Editing a minibinder against a bacterial ribonuclease HI family protein

Target, a bacterial ribonuclease HI family protein: MRVLKIYLDGASSGNPGEAGYGFLIKDEKDNILAGKSGYIGRTTCNVAEYTALILALQEARKFNPDLVEIYTDSQLIVEQISGRYKVNSRSLKALHQKALSLLSDFTSFTVKRIPRSQNKEADKLATSAIKGHRKKVKGEVRDDPHKRR

Starting binder: SNETPKERRIRERRMRAYRKLKKIHRRVQKAGDEDLKLRLVKLILVFTDIMHENDLKKLAKLEKKFKRVLKRLQKAVRKVEKAKGIKGEPDD

This is the structural model for those sequences.
Amino acid sequence: MRVLKIYLDGASSGNPGEAGYGFLIKDEKDNILAGKSGYIGRTTCNVAEYTALILALQEARKFNPDLVEIYTDSQLIVEQISGRYKVNSRSLKALHQKALSLLSDFTSFTVKRIPRSQNKEADKLATSAIKGHRKKVKGEVRDDPHKRR
Amino acid sequence: SNETPKERRIRERRMRAYRKLKKIHRRVQKAGDEDLKLRLVKLILVFTDIMHENDLKKLAKLEKKFKRVLKRLQKAVRKVEKAKGIKGEPDD
């Protein structure tokens, strides 16, 4: 039985704010099989978290797993994917349906909430993507020796 | 093996559910219908609960739920297959 462990995080600097995603895919022995991050745009934390889930599931399919164990620090995602919470938000409804469609490709999956301290790698990927975008947008800021300080 | 009789019984019941899930999973993917895929996730969640349940009494309740959800999904799959002109497969 092939098991993949997915650690994912979406980060936003506001609600909405600049947002990024990050995920890692590991095997049963915790070897890293894949990892990715990226800037999303301005959005909410919940949208960023669902974006991370969707992109992680798309990547995980490439390994043809029998079981996918999904770890997130988002209680909302855990409850909504498990069917315990309704999805009333218009922006989240389409993302939730997409996530379920991708999950239907796997034989089995679990979604579990973990403390943020146990999800540091995925969090760093998501926040680093925001930082990378900020550097591009800020443009050139140089310490010019000809200018008064 | 090192498997106890209780563990063997649980494994065999899980395998029966797995084979039924695998067959309907194939039909849903072949049909390519998004509503069927969302319904399939409900069955996958019940199957996942079966895979993690070690109490025989609770497992029996989950198997009852699995059968109900599967029957409803099989009916929905047959309707979509007929509407799309896909030759159906017999249920298990």
């Amino acid at each position: 039985m092939r098991v993949l462990k997915i650690y994912l995080d979406g980060a936003s600097s506001g609600n909405p704010g600049e947002a990024g995603y990050g995920f890692l895919i590991k095997d049963e022995k915790d070897n890293i099989l894949a990892g990715k991050s990226g800037y999303i745009g301005r959005t909410t934390c919940n949208v960023a978290e669902y974006t991370a889930l969707i992109l992680a599931l798309q990547e995980a399919r490439k390994f043809n797993p029998d079981l996918v164990e999904i770890y997130t620090d988002s209680q909302l995602i855990v409850e909504q994917i498990s069917g315990r919470y309704k999805v009333n938000s218009r922006s989240l409804k389409a993302l939730h349906q997409k996530a379920l469609s991708l999950l239907s490709d796997f034989t089995s999956f679990t979604v579990k909430r973990i403390p943020r301290s146990q999800n540091k790698e995925a969090d760093k990927l998501a926040t680093s993507a925001i930082k990378g975008h900020r550097k591009k947008v800020k443009g050139e800021v140089r310490d010019d020796p000809h200018k008064r300080r | 093996s090192n498997e106890t009789p209780k563990e063997r019984r649980i494994r065999e019941r899980r395998m029966r559910a797995y084979r039924k899930l695998k067959k309907i999973h194939r039909r849903v993917q072949k049909a390519g219908d998004e509503d069927l895929k969302l319904r399939l996730v409900k069955l996958i969640l019940v199957f996942t609960d079966i895979m993690h349940e070690n109490d025989l009494k609770k497992l029996a309740k989950l198997e009852k739920k699995f059968k109900r959800v599967l029957k409803r999904l099989q009916k929905a799959v047959r309707k979509v297959e007929k509407a799309k002109g896909i030759k159906g497969e017999p249920d298990d």

All structures and outcomes described here were computed predictions rather than laboratory measurements.

1. The starting binder served as the first template for comparison and received L38F and L45I on helix 2. Leu38 had touched target Leu100, and Leu45 had touched target Ser82 and Phe109. Predicted affinity was higher, and this design became the template. Phe38 reached target Gln97 as well as Leu100, while Ile45 kept only Phe109. The broader ring may have covered more surface, although neither edit was tested alone.

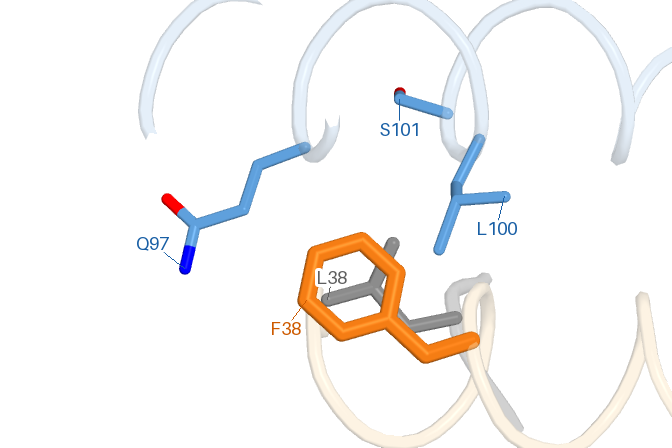
L38F beside target Gln97, Leu100 and Ser101, with the old side chain gray, the new one orange and target residues blue. These views use one predicted model apiece and draw its polar contacts as dashes; the text goes by what most predictions agree on, which may be fewer bonds.

2. Y18F on helix 1 was combined with T48N and H52L on helix 2. Tyr18 had rested on target Thr107, Thr48 had hydrogen-bonded to target Ser108 and the Phe109 backbone, and His52 had touched target Leu67. The set was computed to be strongly unfavorable. No reliable binding arrangement emerged, so new contacts could not be read. Disturbed hydrogen bonding to the target strand was one possible cause.

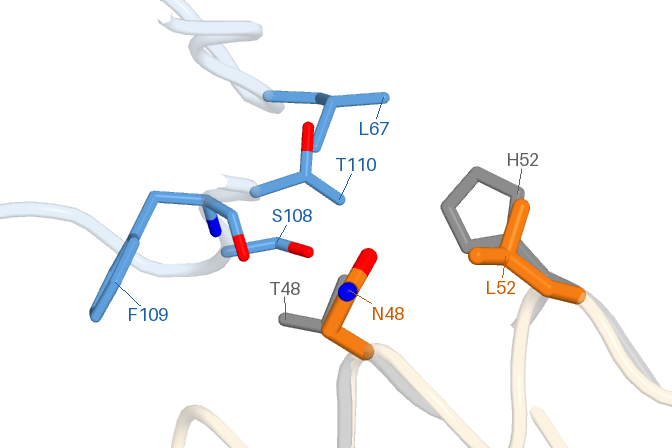
T48N and H52L overlaid on the template's pose, near target Leu67, Ser108, Phe109 and Thr110.

3. This design carried Y18H, L21V and M51R. On helix 1, Tyr18 had contacted target Thr107 and Leu21 had grazed it, while Met51 on helix 2 had no consistent partner. Predicted affinity was much lower. Val21 settled against Thr107, and Arg51 touched target Leu67 and hydrogen-bonded to Ser108, but His18 only brushed Thr107. The added contacts perhaps failed to repay the loss of larger hydrophobic surfaces.

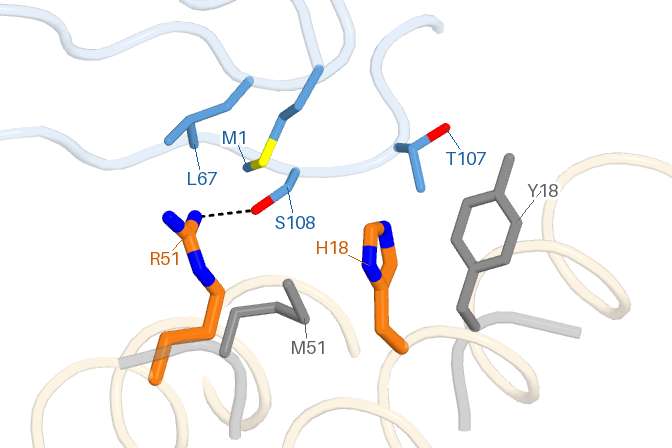
M51R and Y18H with target Met1, Leu67, Thr107 and Ser108.

4. I45Q placed an amide on helix 2, where Ile45 had leaned on target Phe109. The edit was computed to be favorable and entered the template. Gln45 still met Phe109 and also hydrogen-bonded to the backbone of target Ile81, in a helix. Glutamine probably suited the site because its methylenes could lie against the ring while its tip reached a polar partner.

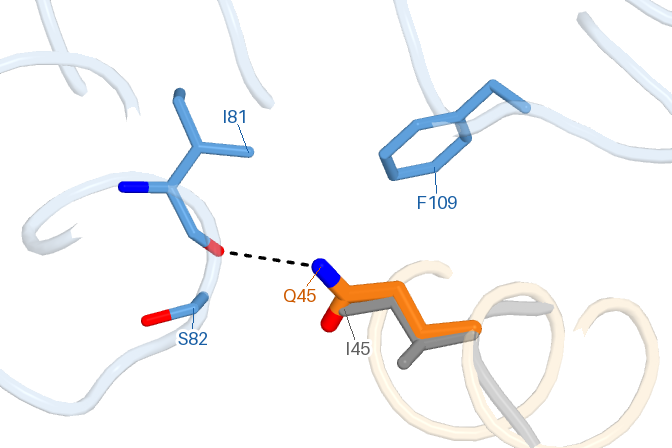
I45Q beside target Ile81, Ser82 and Phe109.

5. Q45A and H52N came together. Gln45 had linked target Ile81 and Phe109, whereas His52 had only skimmed target Leu67 and Thr110. The pair gave much lower predicted affinity, and the binder could not be placed with confidence. Losing the glutamine's hydrogen bond was a plausible cause, though this design did not separate the edits.

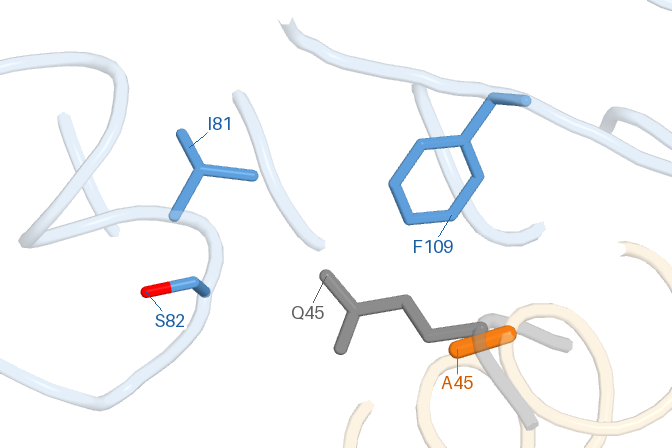
Q45A with target Ile81, Ser82 and Phe109.

6. Q45A was next paired with its neighbor I44K. Ile44 had lain against target Ser104, Ser108 and Phe109, and Gln45 had bonded to target Ile81. Predicted affinity fell far below the template's. Lys44 kept Phe109 and hydrogen-bonded to the target backbone at Ser104 and Phe106, but Ala45 touched only target Ser82, and binder Thr48 lost its bond to Ser108. These losses may have outweighed the lysine's new bonds.

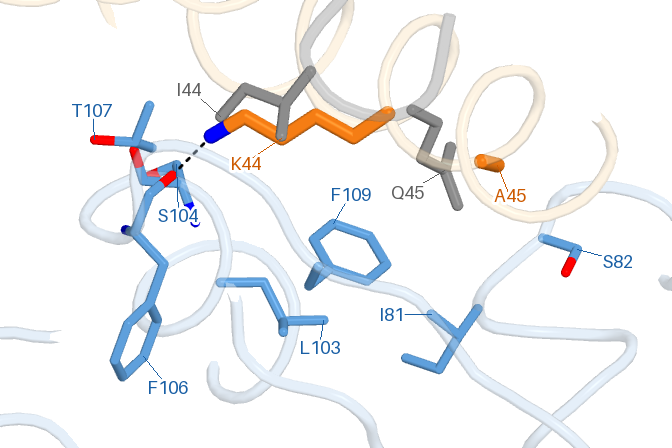
I44K and Q45A among target Ile81, Ser82, Ser104, Phe106 and Phe109.

7. T48S removed a methyl group from binder Thr48, which had hydrogen-bonded to target Ser108 and the Phe109 backbone. The computed effect was strongly unfavorable. Ser48 made the same bonds, so the contacts did not explain the result. In this setting, threonine's branch may have helped hold the hydroxyl in position.

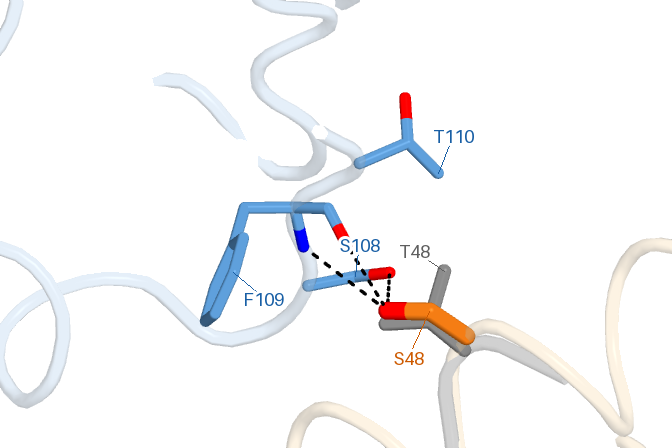
T48S beside target Ser108, Phe109 and Thr110.

8. V41I enlarged a helix 2 residue that had nestled among target Leu100, Leu103, Ser104 and Phe109. Predicted affinity was far lower. Ile41 touched the same residues, leaving no clear explanation, although this largely hydrophobic site might have been too snug for an extra carbon.

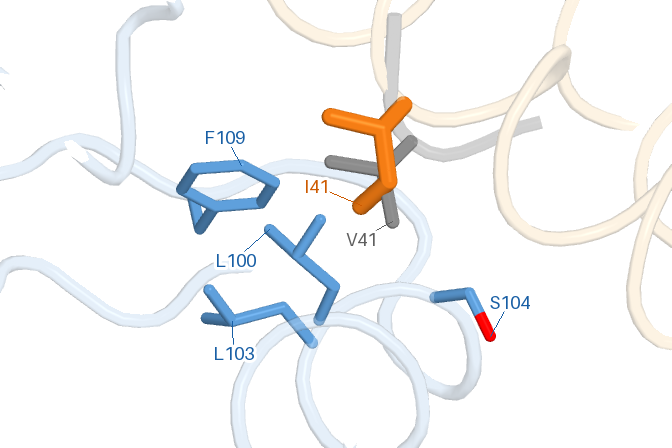
V41I among target Leu100, Leu103, Ser104 and Phe109.

9. Q45A was made alone, trimming the side chain that had bonded to target Ile81 and touched Phe109. It was computed to be highly unfavorable, and no dependable pose was found. This isolated the importance of Gln45 in the template and suggested that its removal had also hurt designs 5 and 6.

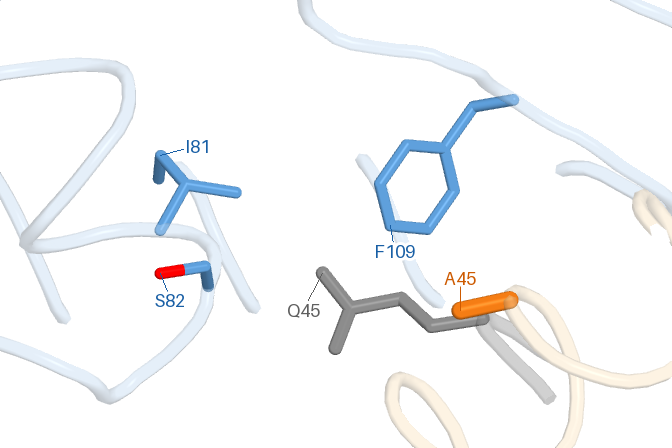
Q45A near target Ile81, Ser82 and Phe109.

10. E34Q, F38L and F47W all lay on helix 2. Glu34 had hydrogen-bonded to target Ser101, Phe38 had covered target Gln97 and Leu100, and Phe47 had touched target Ser108. Predicted affinity was about the same, and the template was retained. Gln34 kept the Ser101 bond, Leu38 gave up Gln97, and Trp47 hydrogen-bonded to Ser108 while binder Thr48 stopped doing so. Gains and losses may have cancelled.

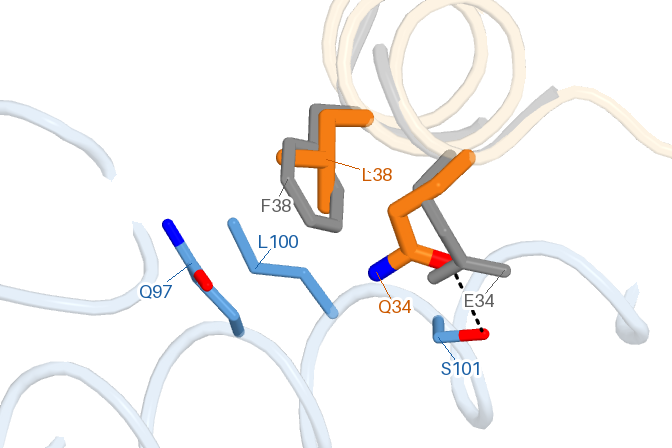
F38L and E34Q with target Gln97, Leu100 and Ser101.

11. K37G removed a helix 2 side chain that had rested against target Ser104. Much lower predicted affinity followed, and the binder's placement became uncertain. Besides losing that contact, the edit may have loosened the helix, since glycine gives a backbone unusual freedom.

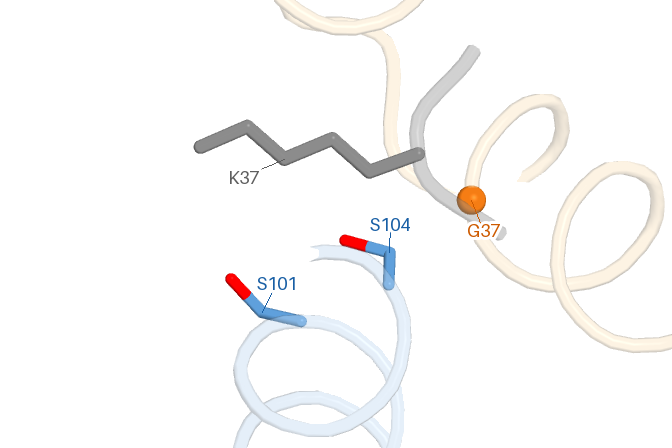
K37G near target Ser101 and Ser104.

12. Helix 2 received E34D, L40F and H52Y. Glu34 had bonded to target Ser101, Leu40 had grazed target Ser104, and His52 had brushed target Leu67 and Thr110. Together the edits were computed to be very unfavorable. Phe40 pressed against Ser104, and Tyr52 touched Thr110 and hydrogen-bonded to target Glu69, but Asp34 found no lasting partner. Either aspartate's shorter reach or the added aromatic bulk could have been responsible.

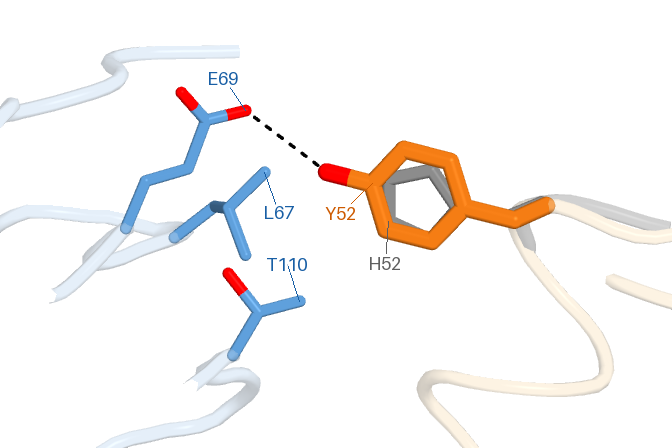
H52Y beside target Leu67, Glu69 and Thr110.

13. L21H changed a helix 1 residue that had made only glancing contact with target Thr107. Predicted affinity was essentially unchanged, and the edit was not carried forward. His21 hydrogen-bonded to the Thr107 backbone and binder His25 to that of target Phe106, while binder Tyr18 lost Thr107. The design apparently traded one hold on this loop for another.

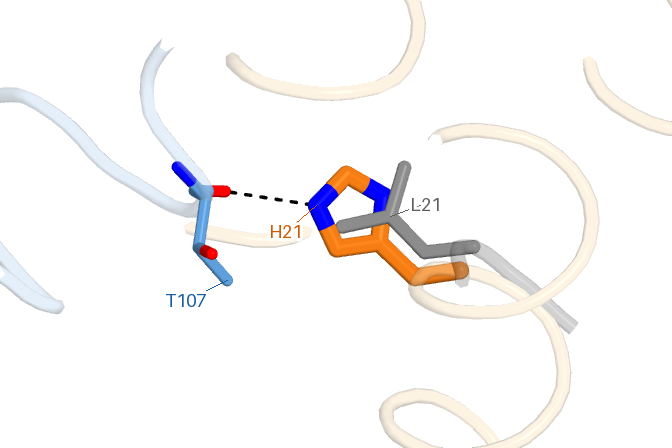
L21H beside target Thr107.

14. I44K, T48S and H52N altered successive turns of helix 2. Ile44 had contacted target Ser104, Ser108 and Phe109, Thr48 had bonded to Ser108 and the Phe109 backbone, and His52 had skimmed target Leu67 and Thr110. Predicted affinity was higher, making this design the template. The binder shifted: Lys44 hydrogen-bonded to the target backbone at Ser104 and Phe106, and Ser48 and Asn52 did so at Val111. Binder His25, Gln29 and Lys37 let go of Ser104, while Tyr18 and Leu21 gained contact with Ser108. Each edit had appeared in a design computed to be unfavorable, T48S by itself, so they probably depended on one another in the new pose.

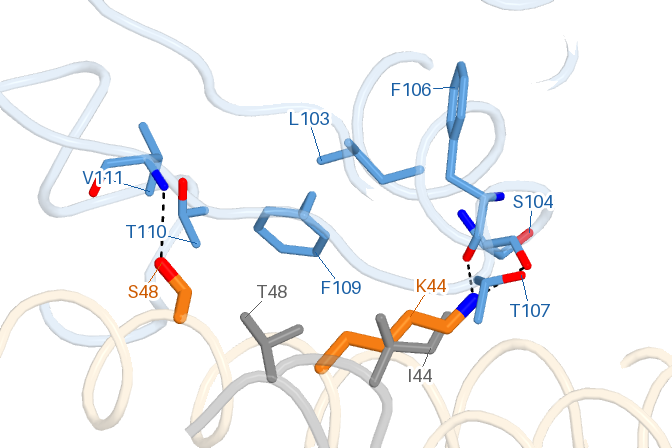
I44K and T48S with target Ser104, Phe106, Phe109, Thr110 and Val111.

15. S48W put a large ring where binder Ser48 had touched target Phe109 and Thr110 and bonded to the Val111 backbone. The edit was computed to be strongly unfavorable. Trp48 kept those contacts and spread onto target Val78, Ile81 and Ser82, but binder Asn52 lost its bond to Val111. The ring may have wedged that part of the helix away from the strand.

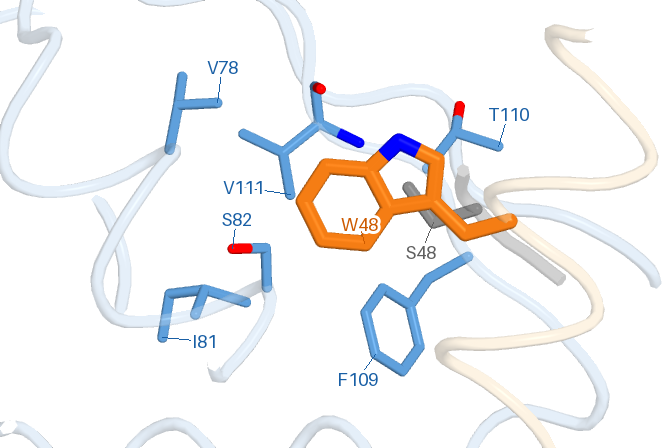
S48W among target Val78, Ile81, Ser82, Phe109, Thr110 and Val111.

Design 14 was the best overall, with a confidently modelled interface and much higher predicted affinity than the start. It differed from the starting binder by L38F, I44K, L45Q, T48S and H52N.

Final binder: SNETPKERRIRERRMRAYRKLKKIHRRVQKAGDEDLKFRLVKLKQVFSDIMNENDLKKLAKLEKKFKRVLKRLQKAVRKVEKAKGIKGEPDD

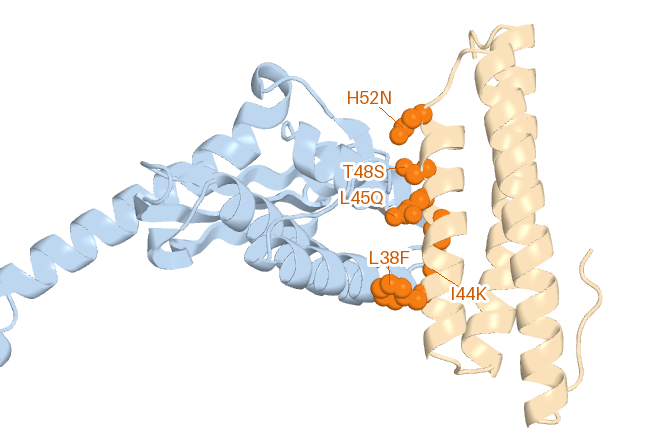
The final complex, with the target pale blue, the binder pale orange and side chains that differ from the start as orange spheres.

The predictions favored a binder whose helix 2 offered polar side chains to the target's backbone. The clearest case was glutamine at 45, which reached target Ile81. Lysine at 44, serine at 48 and asparagine at 52 were favored as a set, the lysine bonding to target Ser104 and Phe106 and the others to Val111. Binder Asp49 added a salt bridge to target Arg84.

Around these bonds, the predictions favored closely fitted packing: a compact valine at 41 against target Leu100 and Ser104, binder Phe47 and Met51 on target Ser108 and Thr110, and helix 1, including Tyr18, over target Thr107 and Ser108. Phenylalanine at 38 was retained, but it was never tested alone and was not among the final contacts.

The predictions argued against alanine at 45, isoleucine at 41, tryptophan at 48, glycine at 37, and serine at 48 without its companion edits. They rewarded side chains of suitable reach that agreed on one pose, and extra contact alone did not ensure higher predicted affinity.